# Reading a Nanobody Interface on the ATP Synthase Epsilon Chain

How does a small binder hold a surface that is greasy in one place and positively charged a few residues away? The site studied here poses that problem. Exposed strands offer an aromatic ring and open backbone, a neighbouring loop adds small and non-polar residues, and two arginines sit at one side. A good binder must bury the greasy part, satisfy the polar groups and avoid crowding the positive charge.

The target is the epsilon chain of ATP synthase from Acetobacteraceae, part of the enzyme's central stalk; the sequence shown may be one domain of it. The binder is a nanobody, a single antibody domain that makes contact mainly through three loops, CDR1 to CDR3. Structures and outcomes alike are computed, and only experiments could confirm them.

Target sequence: MRLTIATPDALLLEQDGVVSLRAEDESGTFGIMAGHVPFLTALTPSVVSWRDENGREKHCAVRGGLLTVRDGQQIAIATRQAFLGDDIARLEDKLRAGIAAAEESERTERVAAAQMQAAAIRRIMGLLRPGLAGPGRRGAP

Starting nanobody: QVQLQESGGGLVQAGGSLRLSCAASGNVSVSGSMGWYRQAPGKEREFVAAIYGGGRTFYADSVKGRFTISRDNAKNTVYLQMNSLKPEDTAVYYCASMIRGYWGQGTQVTVSS

Co-folded model of the target and the binder:
Amino acid sequence: MRLTIATPDALLLEQDGVVSLRAEDESGTFGIMAGHVPFLTALTPSVVSWRDENGREKHCAVRGGLLTVRDGQQIAIATRQAFLGDDIARLEDKLRAGIAAAEESERTERVAAAQMQAAAIRRIMGLLRPGLAGPGRRGAP
Amino acid sequence: QVQLQESGGGLVQAGGSLRLSCAASGNVSVSGSMGWYRQAPGKEREFVAAIYGGGRTFYADSVKGRFTISRDNAKNTVYLQMNSLKPEDTAVYYCASMIRGYWGQGTQVTVSS
Repeated sequence: MRLTIATPDALLLEQDGVVSLRAEDESGTFGIMAGHVPFLTALTPSVVSWRDENGREKHCAVRGGLLTVRDGQQIAIATRQAFLGDDIARLEDKLRAGIAAAEESERTERVAAAQMQAAAIRRIMGLLRPGLAGPGRRGAP
Repeated sequence: QVQLQESGGGLVQAGGSLRLSCAASGNVSVSGSMGWYRQAPGKEREFVAAIYGGGRTFYADSVKGRFTISRDNAKNTVYLQMNSLKPEDTAVYYCASMIRGYWGQGTQVTVSS
């Protein structure tokens, strides 16, 4: 089988000679071998692992994504973030850190959006000067 | 050491039934993703059925509605119930640990017309 792993910015991996792959979706852990029926699933944040023709195992942590199987031979993973490595435990740590960073970025964006809305409301209320003093509706995120 | 061992193959008439068993041993567990594949003479090995860790099942279109994959975690065994057998189902049937990428030795199924 041929495995591809891509982010929006880059093709991270393209490897032939994959004999098996294991991954995780919301239903649990699953495996794919050559000749598998067409398959589409959403991956959890997890470590994807595969074995080559030489019996070597390789690993990639993914921060969610989509996995597709086509023609029983082609496995494609599209993910927002991925980490290649040899140590599952270290990959899980990198994944945990990546999730935390993404959550922090999302919180910061929500706070900034709320502050912009509050500032816009105060500006509008300032323009409607007579009789509309101070409806300080949203002082916090 | 044998890690996957198939049994229950044999000769059967068209329209008949067989139940294949796959006993796992060693460090191989059937609680993960397990599958059945088959290979007819002069053909590539093809997918038949899979059961995933969460119990979700998949079947090739050619066997859907006729074959049922199941497992017994206590016996560390996976099963393929094959009903309404056709001559086209004649093959060596292989059990696979899809998590580990391991194959069994295969069991012959022959369906006579």

Residues are numbered sequentially along each chain. In the starting model, the binder's Ser33 (CDR1) and Tyr52 (CDR2) sit against the target's Phe30, while Phe58 (CDR2) covers Val37 and Phe39. In CDR3, Met98 rests on Gly31, Ile32 and Met33, and Ile99 and Arg100 lie near the target's Arg22 and Arg51. Each step below alters the current lead, meaning the best design so far.

## The CDR3 tip and its CDR2 neighbour

Step 1 makes two changes at the tip of CDR3, I99H and R100Y. The variant's affinity for the target is predicted to be higher than that of the starting design, so it becomes the current lead. Ile99 lies on the target's Arg22, Thr29 and Phe30; His99 keeps that packing and adds a hydrogen bond to Thr29. Arg100 offers only a backbone hydrogen bond to Arg51, which Tyr100 keeps while also packing on Arg22. A likely reason is that an aromatic ring suits this positive patch better than another positive charge, though the two changes are not separated.

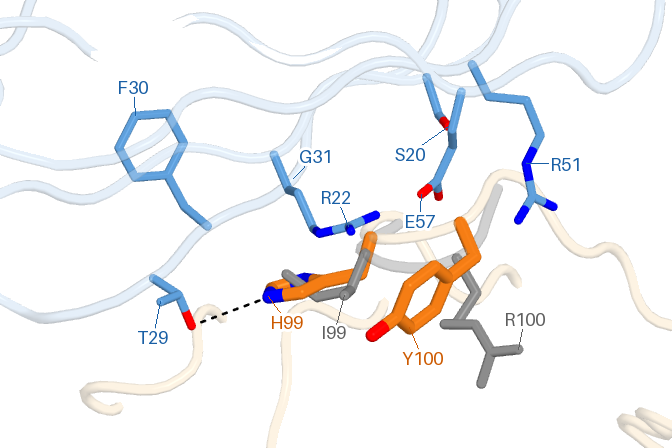
Close-up of I99H and R100Y, with old side chains gray, new ones orange and the target's residues blue, including Arg22, Thr29, Phe30 and Arg51. Throughout, dashed lines are the polar contacts of just the one model drawn; the description keeps to bonds found in a majority of the models.

Step 2 pairs Y52M in CDR2 with Y100S in CDR3. Swapped into the current lead, the two changes are predicted to impair binding severely, and the lead stands. Tyr52 packs on the target's Phe30 and Phe39 and hydrogen-bonds to His36, while Tyr100 packs on Arg22. The model finds no reliable placement for the variant, so its new contacts cannot be read. Methionine cannot replace tyrosine's polar group and serine is too small to replace its ring, which may explain the loss, but the shares remain unknown.

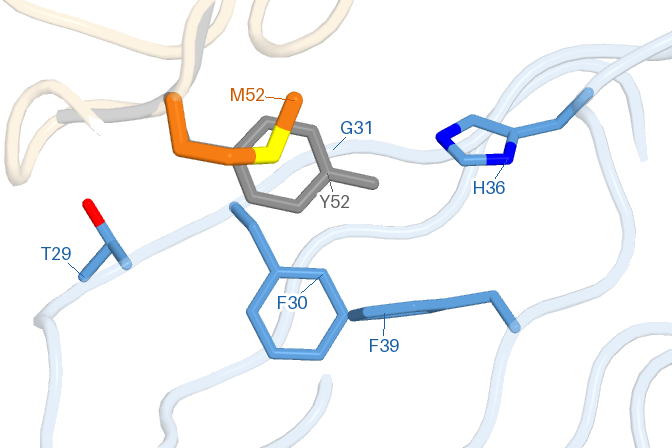
Close-up of Y52M, laid onto the earlier design's pose, with the target's Phe30, His36 and Phe39 among the residues drawn.

Step 3 changes one residue, Y100D. With it in place, the binder plausibly binds the target worse, by prediction, and the lead is kept. Asp100 retains the backbone hydrogen bond to Arg51 but loses the packing on Arg22. Next door, His99 gives up its hydrogen bond to Thr29 and its packing on Thr29 and Phe30. The opposite charge near two arginines might look attractive, yet it apparently does not make up for the lost ring.

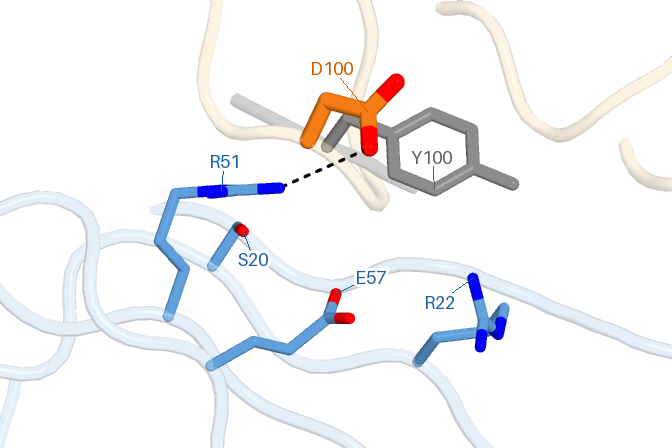
Close-up of Y100D, with the target's Ser20, Arg22, Arg51 and Glu57.

## The CDR1 contact with Phe30 and Gly31

Step 4 is S33R, in CDR1. The variant's affinity is estimated to be far lower than that of the current lead, which is retained. Ser33 packs on the target's Phe30, and its side chain hydrogen-bonds to the backbone of Gly31. With arginine there, no dependable complex emerges from the model. The long, charged side chain is probably too large for a place that holds a small hydroxyl.

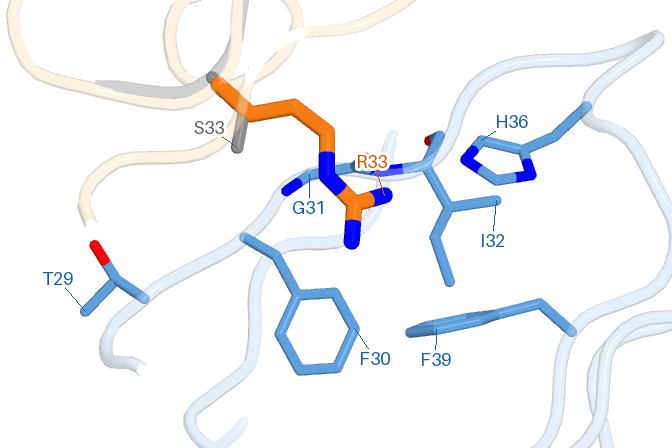
Close-up of S33R, laid onto the earlier design's pose, with the target's Phe30, Gly31 and Ile32 among the residues drawn.

Step 5 combines S33T in CDR1 with Y52H in CDR2. Swapped into the current lead, the pair is predicted to boost binding strongly, and the result is the new lead. Thr33 keeps the hydrogen bond to the backbone of Gly31 and now packs on Gly31 as well as Phe30. His52 preserves what Tyr52 did: packing on Phe30 and Phe39 and a hydrogen bond to His36. Nearby, Phe58 gains contact with His36, while Met98 loses Gly31. Threonine's extra methyl may help by adding non-polar contact without losing the hydroxyl, but the effect of each change is not isolated.

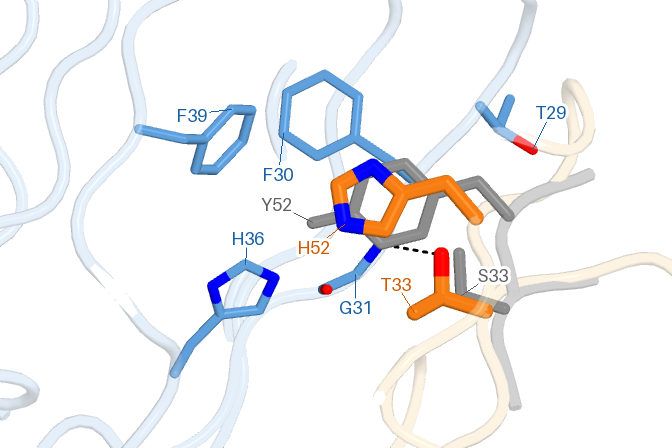
Close-up of S33T and Y52H, with the target's Phe30, Gly31, His36 and Phe39 among the residues drawn.

Step 6 tests T33N together with G101V in CDR3. With both in place, the binder plausibly binds the target much worse, by prediction, so the step 5 design remains the lead. Thr33 has the contacts just described, and Gly101 lies only at the margin of Val19, Ser20 and Met33. The variant has no trustworthy pose. Asparagine lacks threonine's methyl and valine adds bulk where there was none; either could be at fault.

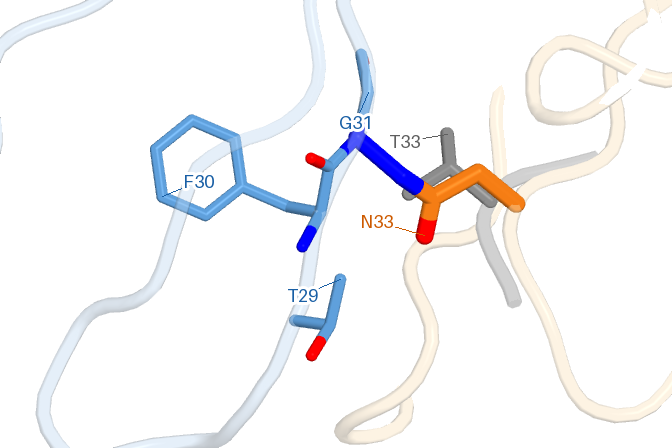
Close-up of T33N, with the target's Thr29, Phe30 and Gly31.

## The CDR2 flank and the arginine side

Step 7 joins A50V in CDR2 to Y102L in CDR3. The variant's affinity is estimated to be far lower than that of the current lead, which carries on unchanged. Val50 packs on the target's His36, which Ala50 hardly reaches, but Phe58 loses its own contact with His36. Tyr102 hydrogen-bonds to Arg51 and packs on it; Leu102 has no stable target contact. Arg56 and Met98 pick up some new packing, evidently not enough to compensate. Losing a polar aromatic partner for Arg51 is one plausible cause, though A50V may contribute.

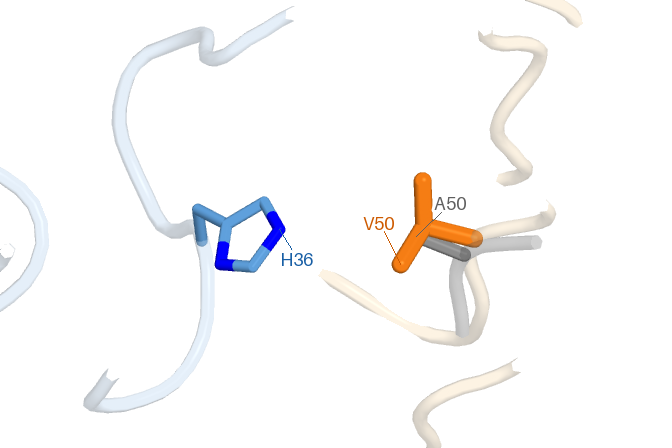
Close-up of A50V, with the target's His36.

Step 8 returns to a single position with Y100R. Swapped into the current lead, it is predicted to impair binding, and the lead does not change. Tyr100 packs on both Arg22 and Arg51 and makes a backbone hydrogen bond to Arg51. Arg100 keeps only marginal contact with Ser20 and Arg51, and Tyr102 loses its hydrogen bond to Arg51. Repulsion between like charges is the probable reason.

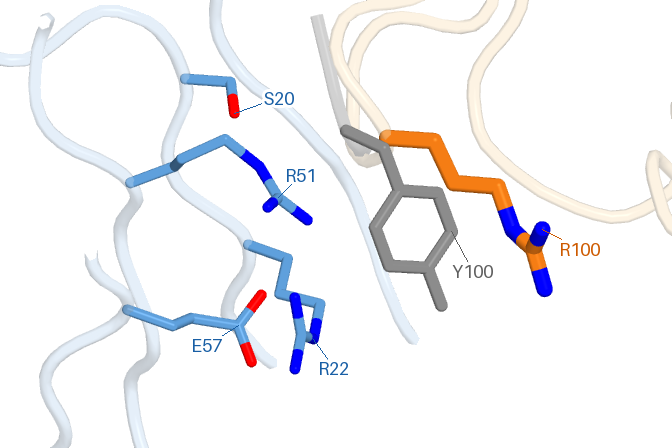
Close-up of Y100R, with the target's Ser20, Arg22, Arg51 and Glu57.

Step 9 pairs F58R in CDR2 with A96S in CDR3. With these in place, the binder plausibly binds the target much worse, by prediction, and the lead is not replaced. Phe58 covers the target's His36, Val37 and Phe39, while Ala96 packs on Met33. No convincing pose is found for the variant. Putting a charge where a ring meets non-polar residues is a likely problem, but A96S is not ruled out.

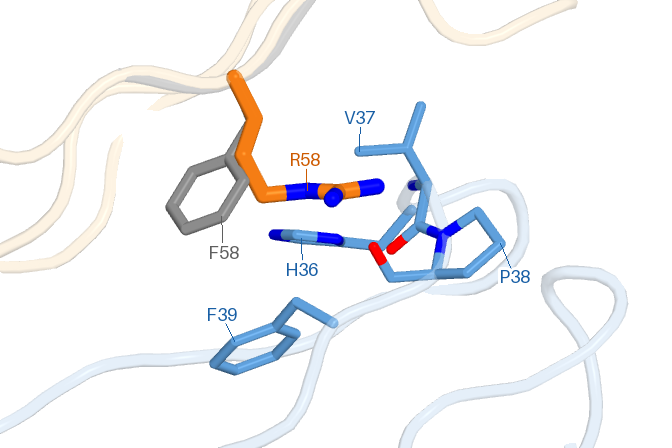
Close-up of F58R, laid onto the earlier design's pose, with the target's His36, Val37, Pro38 and Phe39.

Step 10 places two acids, T33D and Y100D. The variant's affinity is estimated to be far lower than that of the current lead, which again stays. Thr33 serves Phe30 and Gly31; Tyr100 serves Arg22 and Arg51. The model cannot settle on a pose. Y100D also scores as harmful alone in step 3, so it may contribute here, and a negative charge beside Phe30 is a plausible second burden.

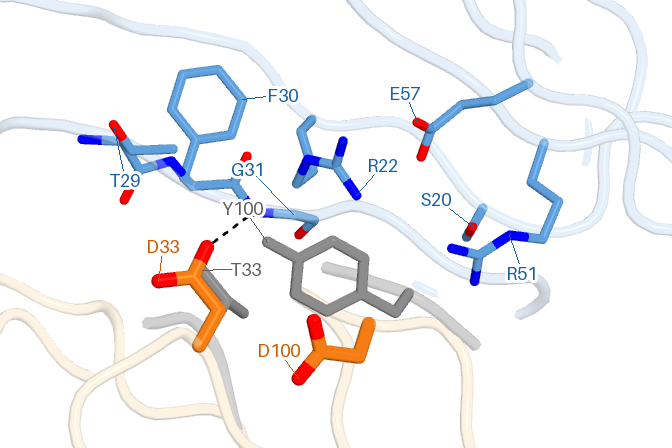
Close-up of T33D and Y100D, with the target's Arg22, Phe30, Gly31 and Arg51 among the residues drawn.

## Along CDR3, with a look at the edge of CDR1

Step 11 changes neighbours in CDR3, M98T and H99W. Swapped into the current lead, they are predicted to impair binding severely, and the lead holds. Thr98 actually touches more, reaching Gly31 and Ile32 as well as Met33. Trp99, however, packs on Arg22 and Ser49 and gives up His99's contacts with Thr29, Phe30 and Gly31, including its hydrogen bonds. Tyr100 also loses Arg22, and Tyr102 its hydrogen bond to Arg51. Tryptophan's bulk may disturb the loop, though M98T is not cleared.

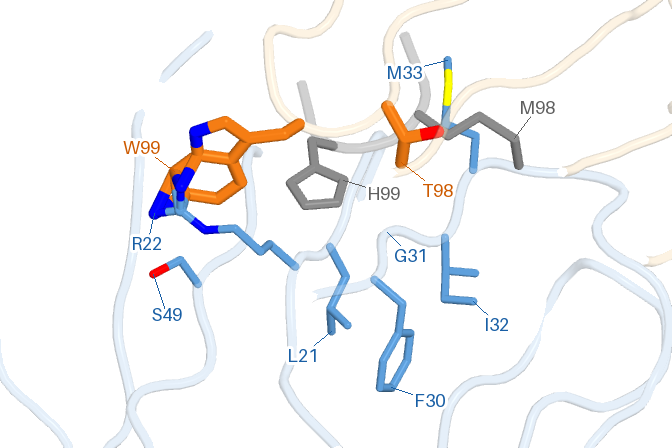
Close-up of M98T and H99W, with the target's Arg22, Phe30, Met33 and Ser49 among the residues drawn.

Step 12 is V28I, in CDR1. With it in place, the binder plausibly binds the target about the same, by prediction, and the lead is left as it was. Neither Val28 nor Ile28 has a steady contact with the target. One non-polar side chain replaces a similar one away from the interface, so little effect is expected.

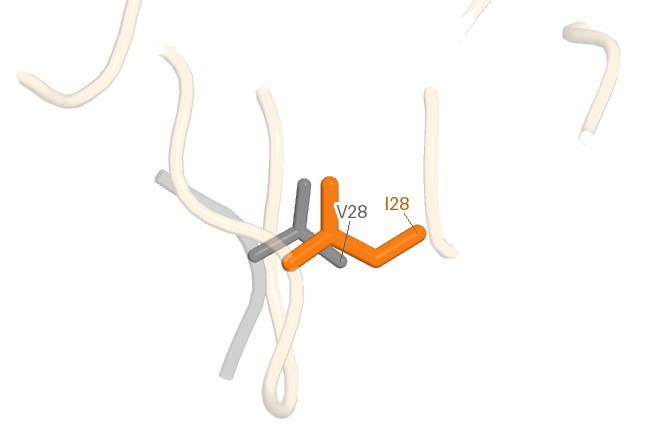
Close-up of V28I, where no target residue is close enough to be drawn.

Step 13 is S97Y, in CDR3. The variant's affinity is estimated to be higher than that of the current lead, and it takes over as lead. Tyr97 itself comes no closer than Ser97 did, with only a marginal approach to Met33. What changes is next door: Met98 regains packing on Gly31 and Ile32. The benefit may therefore be indirect, but the contacts do not fully explain it.

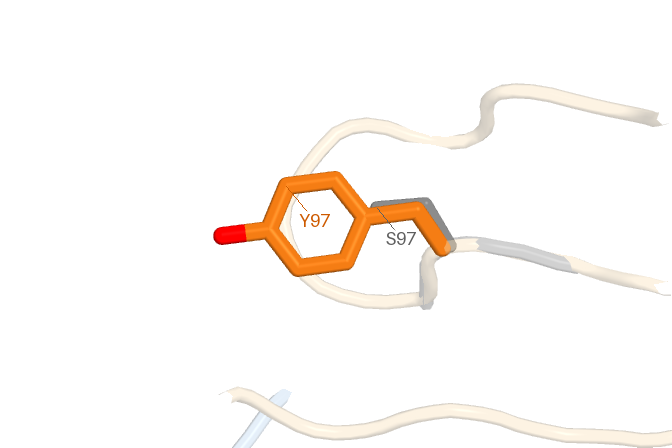
Close-up of S97Y, where no target residue is close enough to be drawn.

Step 14 combines F58S in CDR2 with G101L in CDR3. Swapped into the current lead, the pair is predicted to impair binding severely, and the step 13 design stays in front. Phe58 again covers His36, Val37 and Phe39, and Gly101 sits at the edge of Ser20 and Met33. The variant's pose is unreliable. Serine is too small to replace the phenylalanine ring, a likely cause, while the added leucine may also matter.

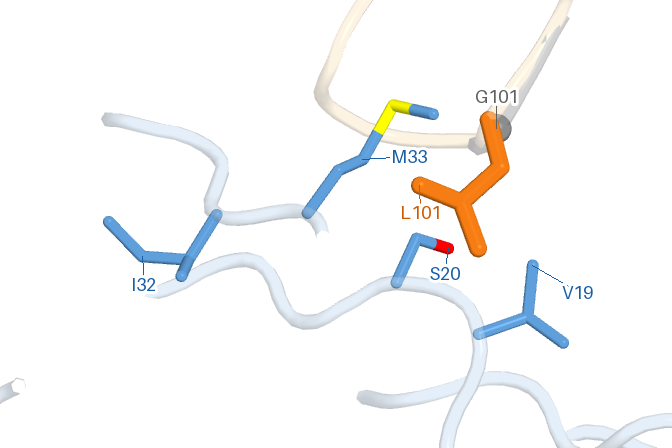
Close-up of G101L, laid onto the earlier design's pose, with the target's Val19, Ser20, Ile32 and Met33.

Step 15 pairs H99S with Y102R. With both in place, the binder plausibly binds the target about as well as before, by prediction, so the lead is unchanged. On paper much is lost: Ser99 keeps only Arg22, Arg102 brings like charge close to Arg51, Ala96 leaves Met33, and Met98 leaves Gly31 and Ile32. These contacts do not explain why the estimate holds steady.

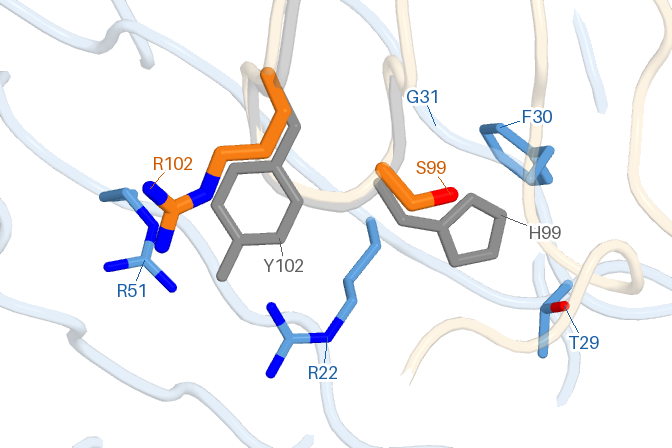
Close-up of H99S and Y102R, with the target's Arg22, Thr29, Phe30, Gly31 and Arg51.

Step 16 introduces two methionines, H99M and G101M. The variant's affinity is estimated to be close to that of the current lead, which is kept. Met99 loses the hydrogen bond to Thr29 but packs on Arg22 and Phe30 and gains a backbone hydrogen bond to Arg22. Met101 packs on Val19 and Met33, and Tyr37 also reaches Met33. Against this, Ala96 loses Met33, and Met98 loses Gly31 and Ile32. Gains and losses may roughly cancel.

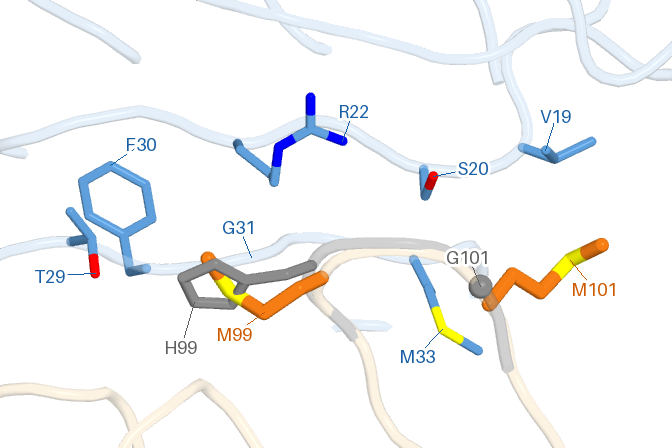
Close-up of H99M and G101M, with the target's Val19, Arg22, Phe30 and Met33 among the residues drawn.

The best design overall is therefore the lead from step 13, which carries S33T, Y52H, S97Y, I99H and R100Y. Its predicted binding is far better than that of the starting design, and its modelled interface is confident.

Final nanobody: QVQLQESGGGLVQAGGSLRLSCAASGNVSVSGTMGWYRQAPGKEREFVAAIHGGGRTFYADSVKGRFTISRDNAKNTVYLQMNSLKPEDTAVYYCAYMHYGYWGQGTQVTVSS

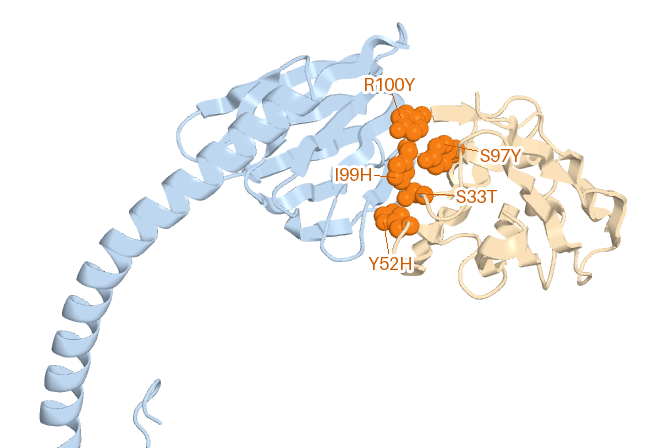
The whole final complex, with the target pale blue, the binder pale orange and the side chains that differ from the start shown as orange spheres.

## What this target wants from a binder

Around Phe30 and Gly31, the predictions favor a small hydroxyl side chain at binder position 33. Threonine appears in the best design, arginine alone is strongly disfavored, and asparagine and aspartate fare badly in combinations. At position 52, a ring that can also hydrogen-bond to His36 looks suitable: histidine sits in the best design, while methionine appears only in a poor pair.

Position 58 seems to need a large non-polar ring over His36, Val37 and Phe39. Arginine and serine both accompany severe predicted losses, though each arrives with a second change.

Beside Arg22 and Arg51, position 100 favors tyrosine; aspartate and arginine each score worse alone. Position 99 is more tolerant, since serine and methionine appear in pairs that hold level, but tryptophan comes with a large loss. The role of Tyr102 is unsettled: leucine occurs in a poor pair and arginine in a neutral one. Gly101 is equally open, with valine and leucine in poor pairs and methionine in a neutral one.

Tyrosine at position 97 helps by prediction without clear contact of its own, a reminder that a loop residue can matter indirectly. The final model also shows Arg56 in a salt bridge with the target's Asp25, and Phe47 and Trp103 packing on the loop from Met33 to Val37. No step changes these three, so keeping them is the cautious choice. Overall, the predictions favor compact polar contact at Gly31, rings over the greasy surface and tyrosine near the arginines, and they advise against bulk or charge at position 33 and added positive charge at position 100.